# Mutating a nanobody against a Burkholderia DUF2844 protein

The target is a DUF2844 domain-containing protein from Burkholderia pyrrocinia.

Target sequence: MRISYLCRAAIIAVLAHASASHAHLGGNVSSVNTDQSVLRATRMTESAQRYTIHQMTLPRGTLVREYVSPAGVVFGVSWHGPVMPNLKQILGSYSTEAGNGAKAFREKYPGLGPVLVANSNLSMVTAGHMGGYVGHAFLRQSMPAGVTGRDIK

Starting nanobody, numbered sequentially along the chain: QVQLQESGGGVVGPGGSLRLACAFSGRISGNFAIAWFRQTPGEERDFVAAIFLSSDIISYGDFVEGRFTITRDNAKNTVNLQMNFLKPEDTADYYCAAIQVTGGRPTAAYWGQGTQVTVSS

This is the structural model for those sequences.
């Protein structure tokens, strides 16, 4: 009885951590961590002077990098790989705004492969190149001082 | 408000190389890409390559197949297109363009006058 209760509680905690295996744009990555193998991503963490980078390798080989400010906000994401990542998940609440911007851009520039979205806060570039997809999105109002879109790669 | 001038076009044999340059000037901030397009008579413009100035993200059209390389020279406000292994099918007028989004809205591109590339068989 007591052991199965503790196992159930641990399983619930693991599932909660699995939901937070990688953050999305504008989210907070204040906690955790931890265990890894969350599901299907391999994770590495790299610290730079003005931010922390969490790099995830998704099952089909696409790399996703999440850029976290000292305030704990995911201010940027980037991707590079053979398959487009799930942008709804990576962009979180910004996915609708990004989708609307992409639609407007494609209507203005039909037949142009890459897409540029730029409004007051959200910037995004999506592009494909030979053998793979590449892109990034970032929140200008959440970027640490001295950080630019060129750092989010 | 952005001015663009292409250079470097010319005539070359199959398998040859050319280096195009796009010099740009004017008020450029933030949300620009410099892109190359090409056009043959009677056809629509084809996307060749782009570099996004705020990110250095680069994209190529599918027909490029690794033969072309786009680079930026920040000191000269120039975007270059190195074209290698040229084929007769690459014969076209090559245009650079400044593509921008302002206030969340994509606006009309600024275009250069073009430079002719001829690959004679």
């Amino acid at each position: 009885m007591r052991i199965s209760y503790l196992c159930r509680a641990a399983i619930i905690a693991v599932l909660a951590h699995a939901s937070a295996s990688h953050a999305h744009l504008g989210g907070n990555v204040s906690s955790v961590n931890t265990d890894q193998s969350v599901l299907r991503a391999t994770r590495m963490t790299e610290s730079a002077q003005r931010y922390t980078i969490h790099q995830m390798t998704l099952p089909r080989g696409t790399l996703v990098r999440e850029y976290v400010s000292p305030a704990g906000v995911v201010f940027g994401v980037s991707w590079h790989g053979p398959v487009m990542p799930n942008l709804k998940q990576i962009l979180g609440s910004y996915s609708t705004e990004a989708g609307n911007g992409a639609k407007a851009f494609r209507e203005k520039y039909p037949g142009l492969g890459p897409v540029l979205v730029a409004n007051s806060n959200l910037s995004m570039v999506t592009a494909g190149h030979m053998g793979g997809y590449v892109g990034h999105a970032f929140l200008r109002q959440s970027m640490p001082a001295g950080v630019t879109g060129r750092d989010i790669k | 408000q952005v001015q663009l001038q292409e250079s470097g076009g010319g005539v070359v044999g199959p398998g040859g190389s050319l280096r195009l340059a796009c010099a740009f000037s004017g008020r450029i901030s933030g949300n620009f890409a410099i892109a190359w397009f090409r056009q043959t008579p009677g056809e629509e413009r084809d996307f060749v390559a782009a570099i996004f100035l705020s990110s250095d993200i680069i994209s190529y059209g599918d027909f490029v197949e690794g033969r072309f390389t786009i680079t930026r020279d920040n000191a000269k406000n120039t975007v270059n297109l190195q074209m290698n292994f040229l084929k007769p099918e690459d014969t076209a007028d090559y245009y650079c363009a400044a593509i921008q989004v302002t206030g969340g809205r994509p606006t009309a591109a600024y275009w250069g006058q073009g430079t002719q590339v001829t690959v004679s068989s």

All structures and outcomes here are computed predictions, and none has been tested by experiment.

## p.Ile58Tyr/p.Ser59Val

The predicted verdict on p.Ile58Tyr/p.Ser59Val is a large loss of affinity. In the binder's CDR2, Ile58 only grazes target Val134, while Ser59 rests against target Pro114. Both replacements add bulk and may crowd this stretch, but the mutant has no reliable modelled pose in which to check. The starting design remains the parent sequence.

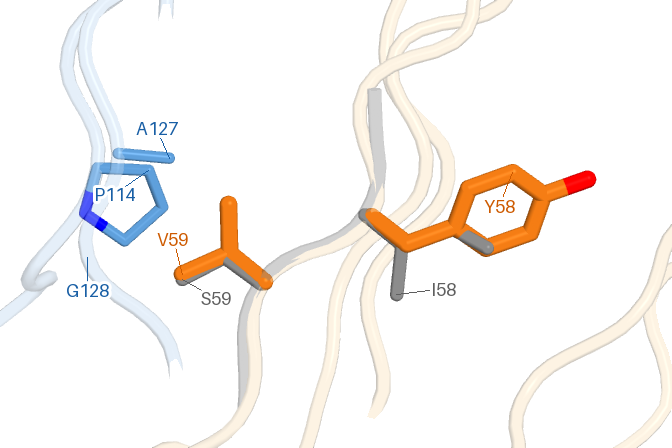
Binder p.Ile58Tyr/p.Ser59Val overlaid on the parent pose, with old side chains gray, new ones orange, and target Pro114, Ala127 and Gly128 blue. Each close-up shows one of several predicted models, with close polar atoms joined by dashes; the description keeps to bonds found in a majority of the models.

## p.Ile58Met/p.Ser59Leu

With p.Ile58Met/p.Ser59Leu, the predicted association seems to deteriorate sharply. Again the binder cannot be placed with confidence, and the pair is dropped. Both mutants put a larger, hydrophobic residue in place of the serine beside target Pro114, which suggests a preference for something small or polar, although position 58 could equally be responsible.

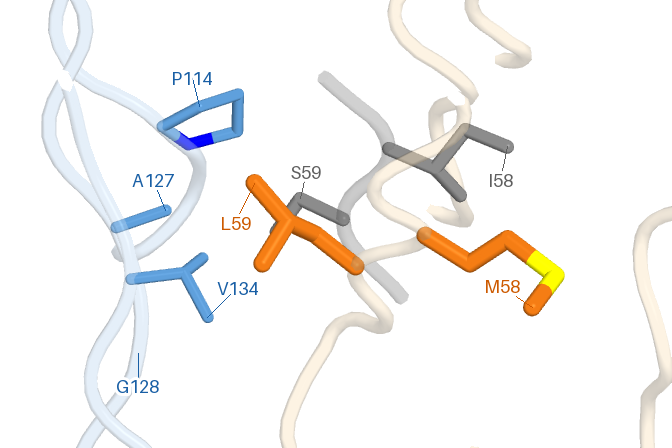
Binder p.Ile58Met/p.Ser59Leu near target Pro114, Ala127, Gly128 and Val134.

## p.Ser54Gly/p.Ala109Pro

Should p.Ser54Gly/p.Ala109Pro be adopted, the target is expected to be held more tightly. In CDR2, residue 54 gives up a backbone hydrogen bond with target Arg150. In CDR3, Pro109 still lies against target Tyr109 but lacks alanine's backbone hydrogen bond to it. Two lost bonds do not explain a gain; glycine's freedom or proline's rigidity may favor a useful loop shape. This mutant becomes the parent sequence.

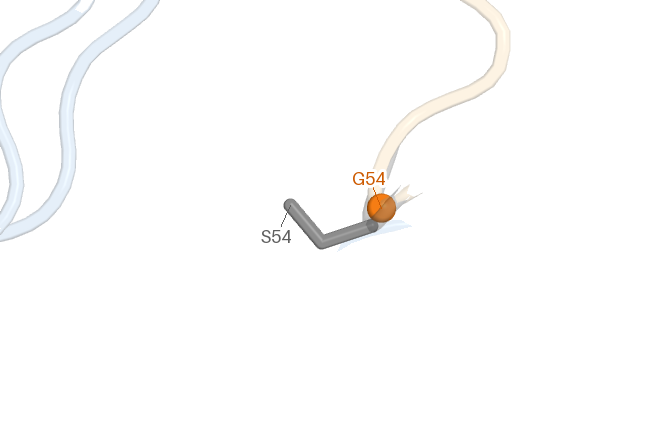
Binder p.Ser54Gly, with no target residue near enough to draw.

## p.Ile57Phe/p.Gly104Phe/p.Ala108Asp

Within the binder, p.Ile57Phe/p.Gly104Phe/p.Ala108Asp increases the computed affinity. In CDR2, Phe57 keeps isoleucine's contacts with target Val125, Gly135 and His136 and extends to Ala127 and Val134. In CDR3, Phe104 retains the backbone hydrogen bond with target Ala118, and now also meets Glu97, Val117, Asn119 and Leu122. Binder Asp108 forms a salt bridge with target Lys108, which alanine hardly reached.

Broad rings plausibly cover the target's strands better, and the acid complements a positive charge, but no one mutation can take the credit. All three enter the parent sequence.

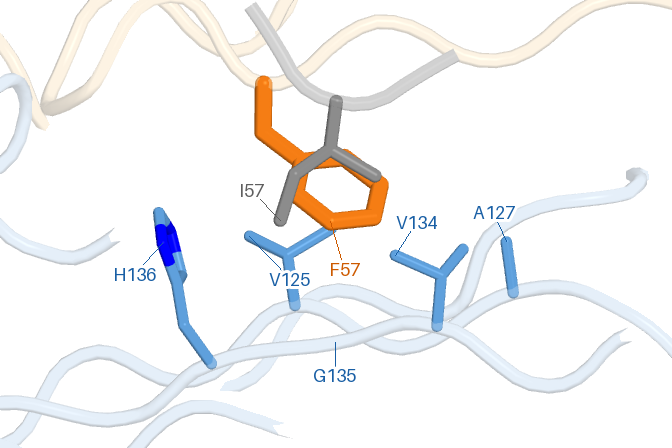
Binder p.Ile57Phe with target Val125, Ala127, Val134, Gly135 and His136.

## p.Gly54Tyr/p.Phe104Ile

The p.Gly54Tyr/p.Phe104Ile mutant is predicted to lose much of its affinity. Binder Tyr54 gains contact with target Phe138 and Arg140, but Ile104 makes no lasting contact, losing both the ring's packing and the backbone bond to target Ala118. A shorter, branched side chain probably cannot hold this part of CDR3 in place, though the tyrosine may also cost something. Neither mutation is kept.

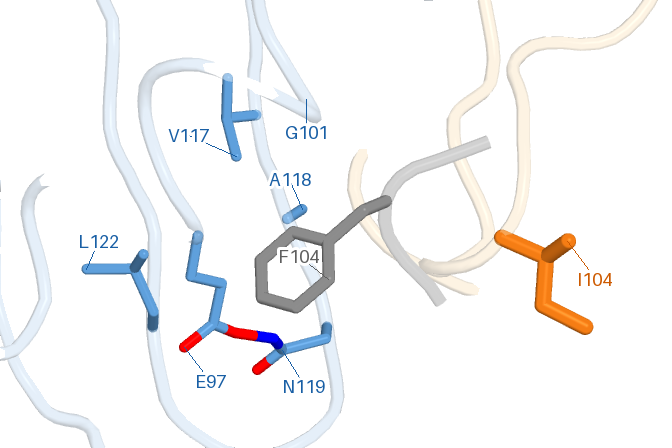
Binder p.Phe104Ile with target Glu97, Val117, Ala118, Asn119 and Leu122.

## p.Asn31Tyr/p.Pro106Val

Relative to the parent sequence, p.Asn31Tyr/p.Pro106Val makes the modelled interaction far weaker. In CDR1, Tyr31 reaches target Leu116, Ala118 and Val125, where asparagine only brushed Leu116. In CDR3, Val106 keeps proline's contacts with target Phe105, Lys108 and Tyr109 but loses Ala104. Binder Ser55 and Phe57 also lose interactions with target His136, so added bulk or a looser CDR3 may shift the wider fit. The parent sequence stays.

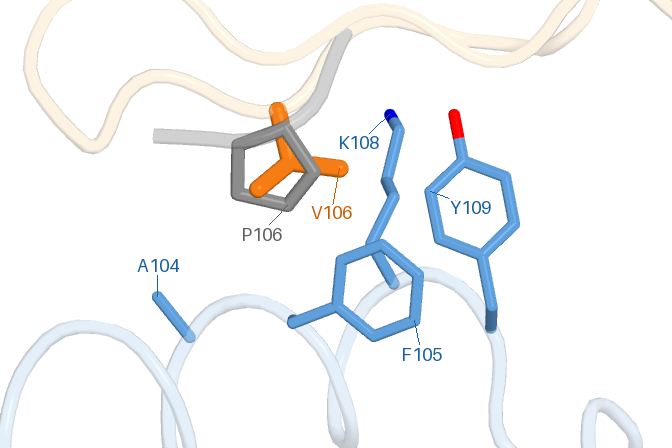
Binder p.Pro106Val beside target Ala104, Phe105, Lys108 and Tyr109.

## p.Phe52Val/p.Phe57Pro

For p.Phe52Val/p.Phe57Pro, the computed verdict is a heavy loss. In the parent sequence, these CDR2 rings share target Val125, with Phe52 extending to Leu116 and Ser123, and Phe57 toward His136. The mutant finds no dependable pose and is discarded. Removing both rings probably sacrifices much of the packing on the target's strands, and proline may also distort the backbone.

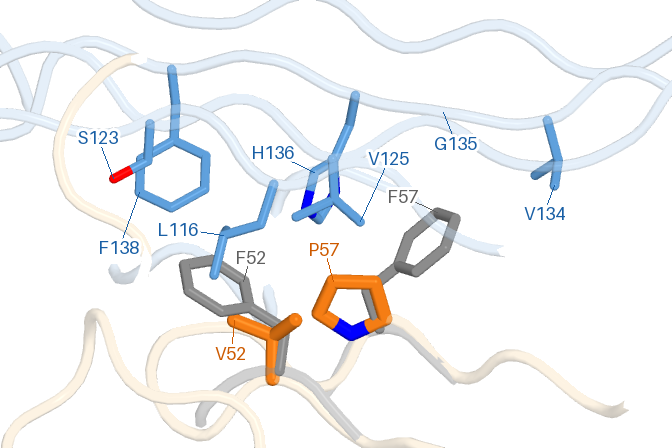
Binder p.Phe52Val/p.Phe57Pro overlaid on the parent pose, with target Leu116, Ser123, Val125 and His136.

## p.Asn31Asp/p.Pro109Ile

With p.Asn31Asp/p.Pro109Ile, the modelled association appears to weaken greatly. Binder Asn31 sits at the edge of target Leu116, and Pro109 leans on target Tyr109; where their replacements sit is uncertain. A charge beside a hydrophobic residue could be costly, as could a branched side chain in place of the compact proline. Neither is carried forward.

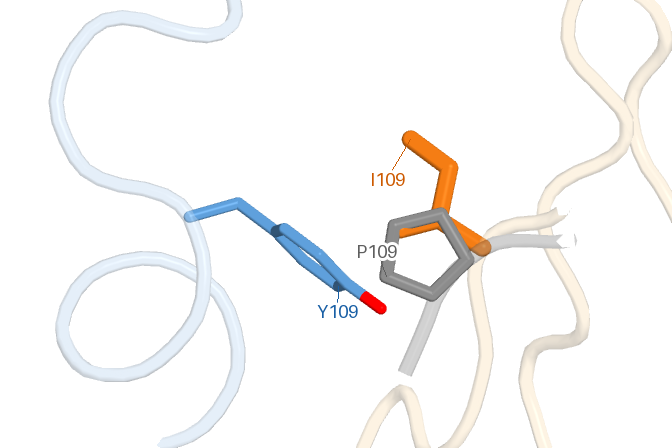
Binder p.Pro109Ile beside target Tyr109.

## p.Ser55Gly/p.Asp56Lys

If p.Ser55Gly/p.Asp56Lys is adopted, the target is predicted to be held far more weakly. In the parent CDR2, Ser55 hydrogen-bonds to target His136 and Asp56 forms a salt bridge with target Arg150. Glycine removes the hydroxyl, and lysine would bring a positive charge toward the arginine. Either could matter, but no trustworthy pose emerges to confirm it, and the pair is set aside.

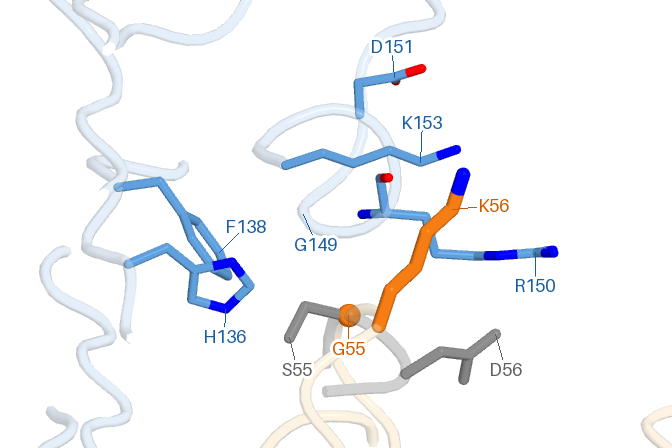
Binder p.Ser55Gly/p.Asp56Lys overlaid on the parent pose, with target His136, Phe138, Gly149 and Arg150.

## p.Gly54Arg/p.Phe57His

The p.Gly54Arg/p.Phe57His change sharply decreases the binder's predicted affinity. The mutant's placement is unresolved, so the parent contacts are the only guide. Histidine is smaller and more polar than the ring covering target Val125, Ala127 and Val134, and may suit that hydrophobic patch poorly. Arginine adds bulk and charge near target Phe138, with unknown effect. The parent sequence is unchanged.

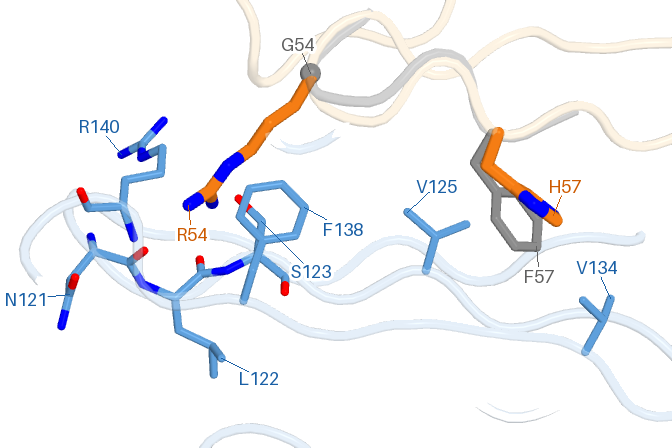
Binder p.Gly54Arg/p.Phe57His overlaid on the parent pose, with target Ser123, Val125, Val134, Phe138 and Arg140.

## p.Asn31Ala/p.Thr102Val

The p.Asn31Ala/p.Thr102Val mutant is expected to keep roughly the affinity of the parent sequence. Binder Ala31 settles against target Leu116, while Val102 in CDR3, like threonine, only skims target Ala118. Both positions seem peripheral enough to accept modest, uncharged replacements. The salt bridge from binder Asp56 to target Arg150 disappears, suggesting that it is not essential. The mutations are not retained.

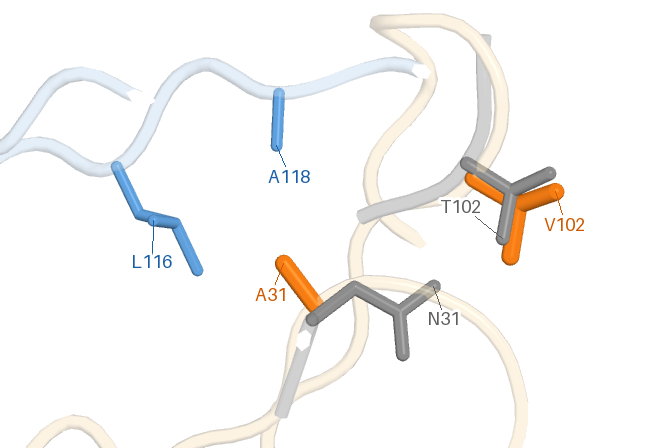
Binder p.Asn31Ala/p.Thr102Val with target Leu116 and Ala118.

## p.Ala33Leu/p.Gly54Glu

Compared with the parent sequence, p.Ala33Leu/p.Gly54Glu makes the predicted interaction stronger. Both old residues scarcely meet the target. Now Leu33 in CDR1 reaches target Pro114, while Glu54 lies against target Phe138, hydrogen-bonds to Ser123 and forms a salt bridge with Arg140. Binder Phe57 also picks up target Thr126. The longer side chains appear to fill gaps with matching chemistry, though their contributions cannot be separated. This mutant becomes the parent sequence.

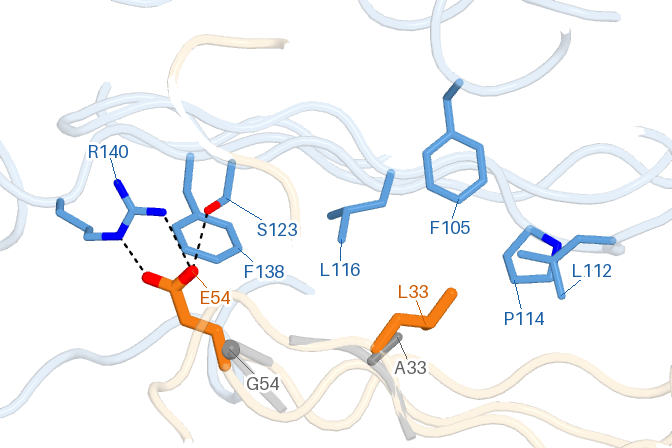
Binder p.Ala33Leu/p.Gly54Glu with target Pro114, Leu116, Ser123, Phe138 and Arg140.

## p.Phe57Leu/p.Val101Tyr

The verdict on p.Phe57Leu/p.Val101Tyr is a large predicted loss. Binder Leu57 keeps target Val125, Gly135 and His136 but no longer covers Thr126, Ala127 or Val134. In CDR3, Tyr101 adds target Gly101 and Val117 to valine's contacts, while nearby binder Phe104 loses target Glu97. Reduced coverage at 57, crowding at 101, or both could be responsible. The pair is dropped.

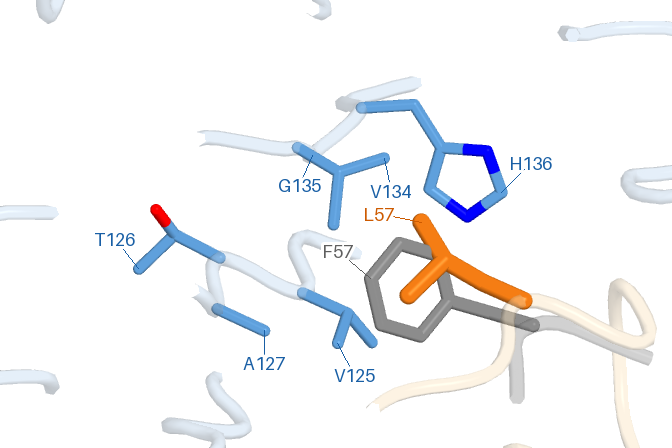
Binder p.Phe57Leu with target Val125, Thr126, Ala127, Val134, Gly135 and His136.

## p.Asn31Ser/p.Pro109Ala

With p.Asn31Ser/p.Pro109Ala, the computed association seems to hold. Binder Ser31 stays at the fringe of target Leu116. Restoring Ala109 keeps the packing against target Tyr109 and recovers the backbone hydrogen bond to it, which may offset any rigidity lost. Proline therefore looks dispensable here, but with no clear gain the parent sequence stands.

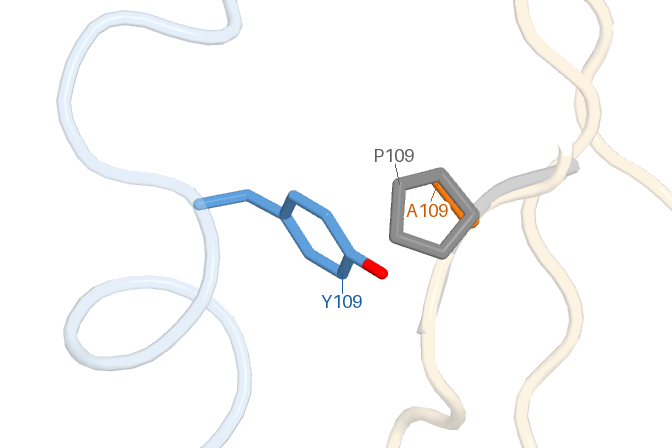
Binder p.Pro109Ala beside target Tyr109.

## p.Ile99Gln/p.Thr107Asp

Should p.Ile99Gln/p.Thr107Asp be adopted, the target is expected to be held about as tightly. In CDR3, Gln99 meets target Phe105 and Tyr109 as isoleucine did, perhaps through the nonpolar part of its side chain. Binder residue 107 bonds to target Tyr109 through its backbone, which probably explains why aspartate can replace threonine. Elsewhere, binder Phe37 loses target Leu112 and Asp56 loses its salt bridge, while Leu33 gains target Leu116. The parent sequence is kept.

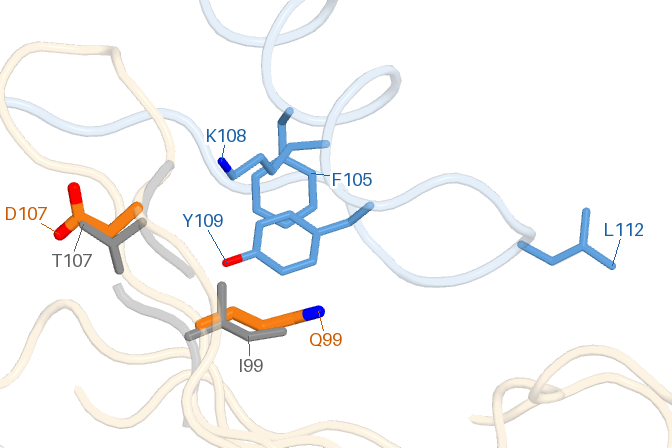
Binder p.Ile99Gln/p.Thr107Asp with target Phe105, Lys108, Tyr109 and Leu112.

## p.Phe52Asn/p.Glu54Tyr

Within the binder, p.Phe52Asn/p.Glu54Tyr decreases the modelled affinity. Asn52 keeps only target Val125, giving up Leu116 and Ser123. Binder Tyr54 still lies against target Phe138 and Arg140, but trades the salt bridge for a hydrogen bond and loses the bond to Ser123. Reduced hydrophobic packing at 52 is a plausible cause, though not an isolated one, and new contacts from binder Asn31 do not make up the difference. Neither mutation is kept.

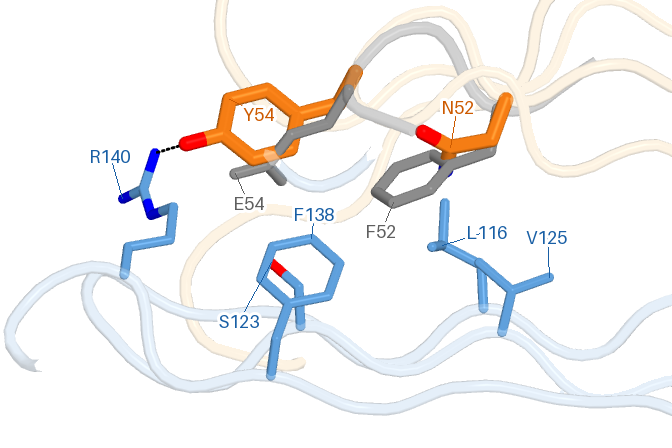
Binder p.Phe52Asn/p.Glu54Tyr with target Leu116, Ser123, Val125, Phe138 and Arg140.

## p.Glu54Arg/p.Phe104Tyr

The p.Glu54Arg/p.Phe104Tyr mutant is predicted to keep about the same affinity. Binder Arg54 retains the packing with target Phe138 and Arg140, but puts like charges together where the salt bridge was. Binder Tyr104 preserves the ring's contacts and adds a hydrogen bond to target Asn119, while Asn31 gains bonds to target Asn119 and Ser123. These gains may offset the repulsion, or charge at 54 may matter little. The parent sequence stays.

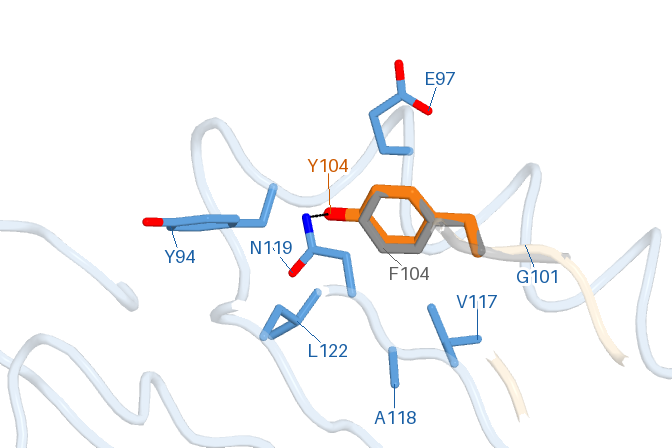
Binder p.Phe104Tyr with target Glu97, Val117, Ala118, Asn119 and Leu122.

## The resulting design

The best design overall carries p.Ala33Leu/p.Ser54Glu/p.Ile57Phe/p.Gly104Phe/p.Ala108Asp/p.Ala109Pro. It is predicted to bind far better than the starting nanobody, with a confidently modelled interface.

Final sequence: QVQLQESGGGVVGPGGSLRLACAFSGRISGNFLIAWFRQTPGEERDFVAAIFLESDFISYGDFVEGRFTITRDNAKNTVNLQMNFLKPEDTADYYCAAIQVTGFRPTDPYWGQGTQVTVSS

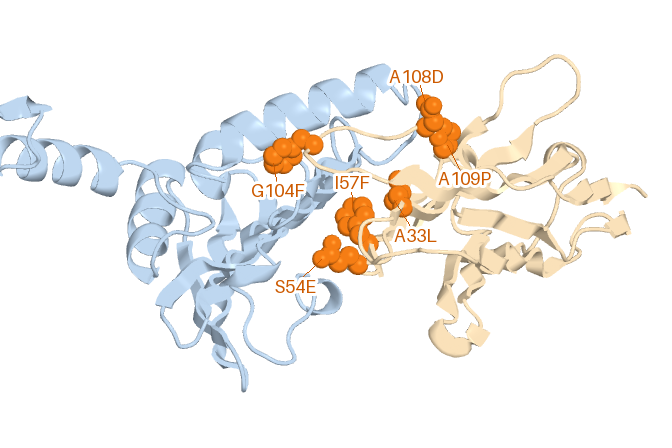
The whole final complex, with the target pale blue, the binder pale orange, and side chains that differ from the start as orange spheres.

## What this target wants from a binder

The predictions favor aromatic rings spread over the target's strands: binder Phe52 against Leu116 and Val125, Phe57 across Val125, Ala127 and Val134 to His136, and phenylalanine or tyrosine at 104 beside Val117 to Asn119. Since every mutant combines mutations, these preferences are inferences.

Around target Phe105 and Tyr109, the favored designs use compact binder residues: Val101, Pro106 and proline or alanine at 109. Binder Leu33 and Ser59 join framework Phe47 around target Pro114. Polar contacts complete the interface, with binder Ser55 bonding to target His136, and binder Glu54, Asp56 and Asp108 facing target Arg140, Arg150 and Lys108, respectively. The first two salt bridges can each be lost without a net predicted penalty. There is also room for alanine or serine at binder position 31, glutamine at 99, valine at 102 and aspartate at 107.

The predictions argue against replacing the binder's three rings with smaller side chains, enlarging 58 and 59 together, or removing the Ser55 hydroxyl while reversing the charge at 56. Tyrosine or aspartate at 31, tyrosine at 101, valine at 106 and isoleucine at 109 appear only in mutants predicted to bind far more weakly, and are best avoided even where they add contacts.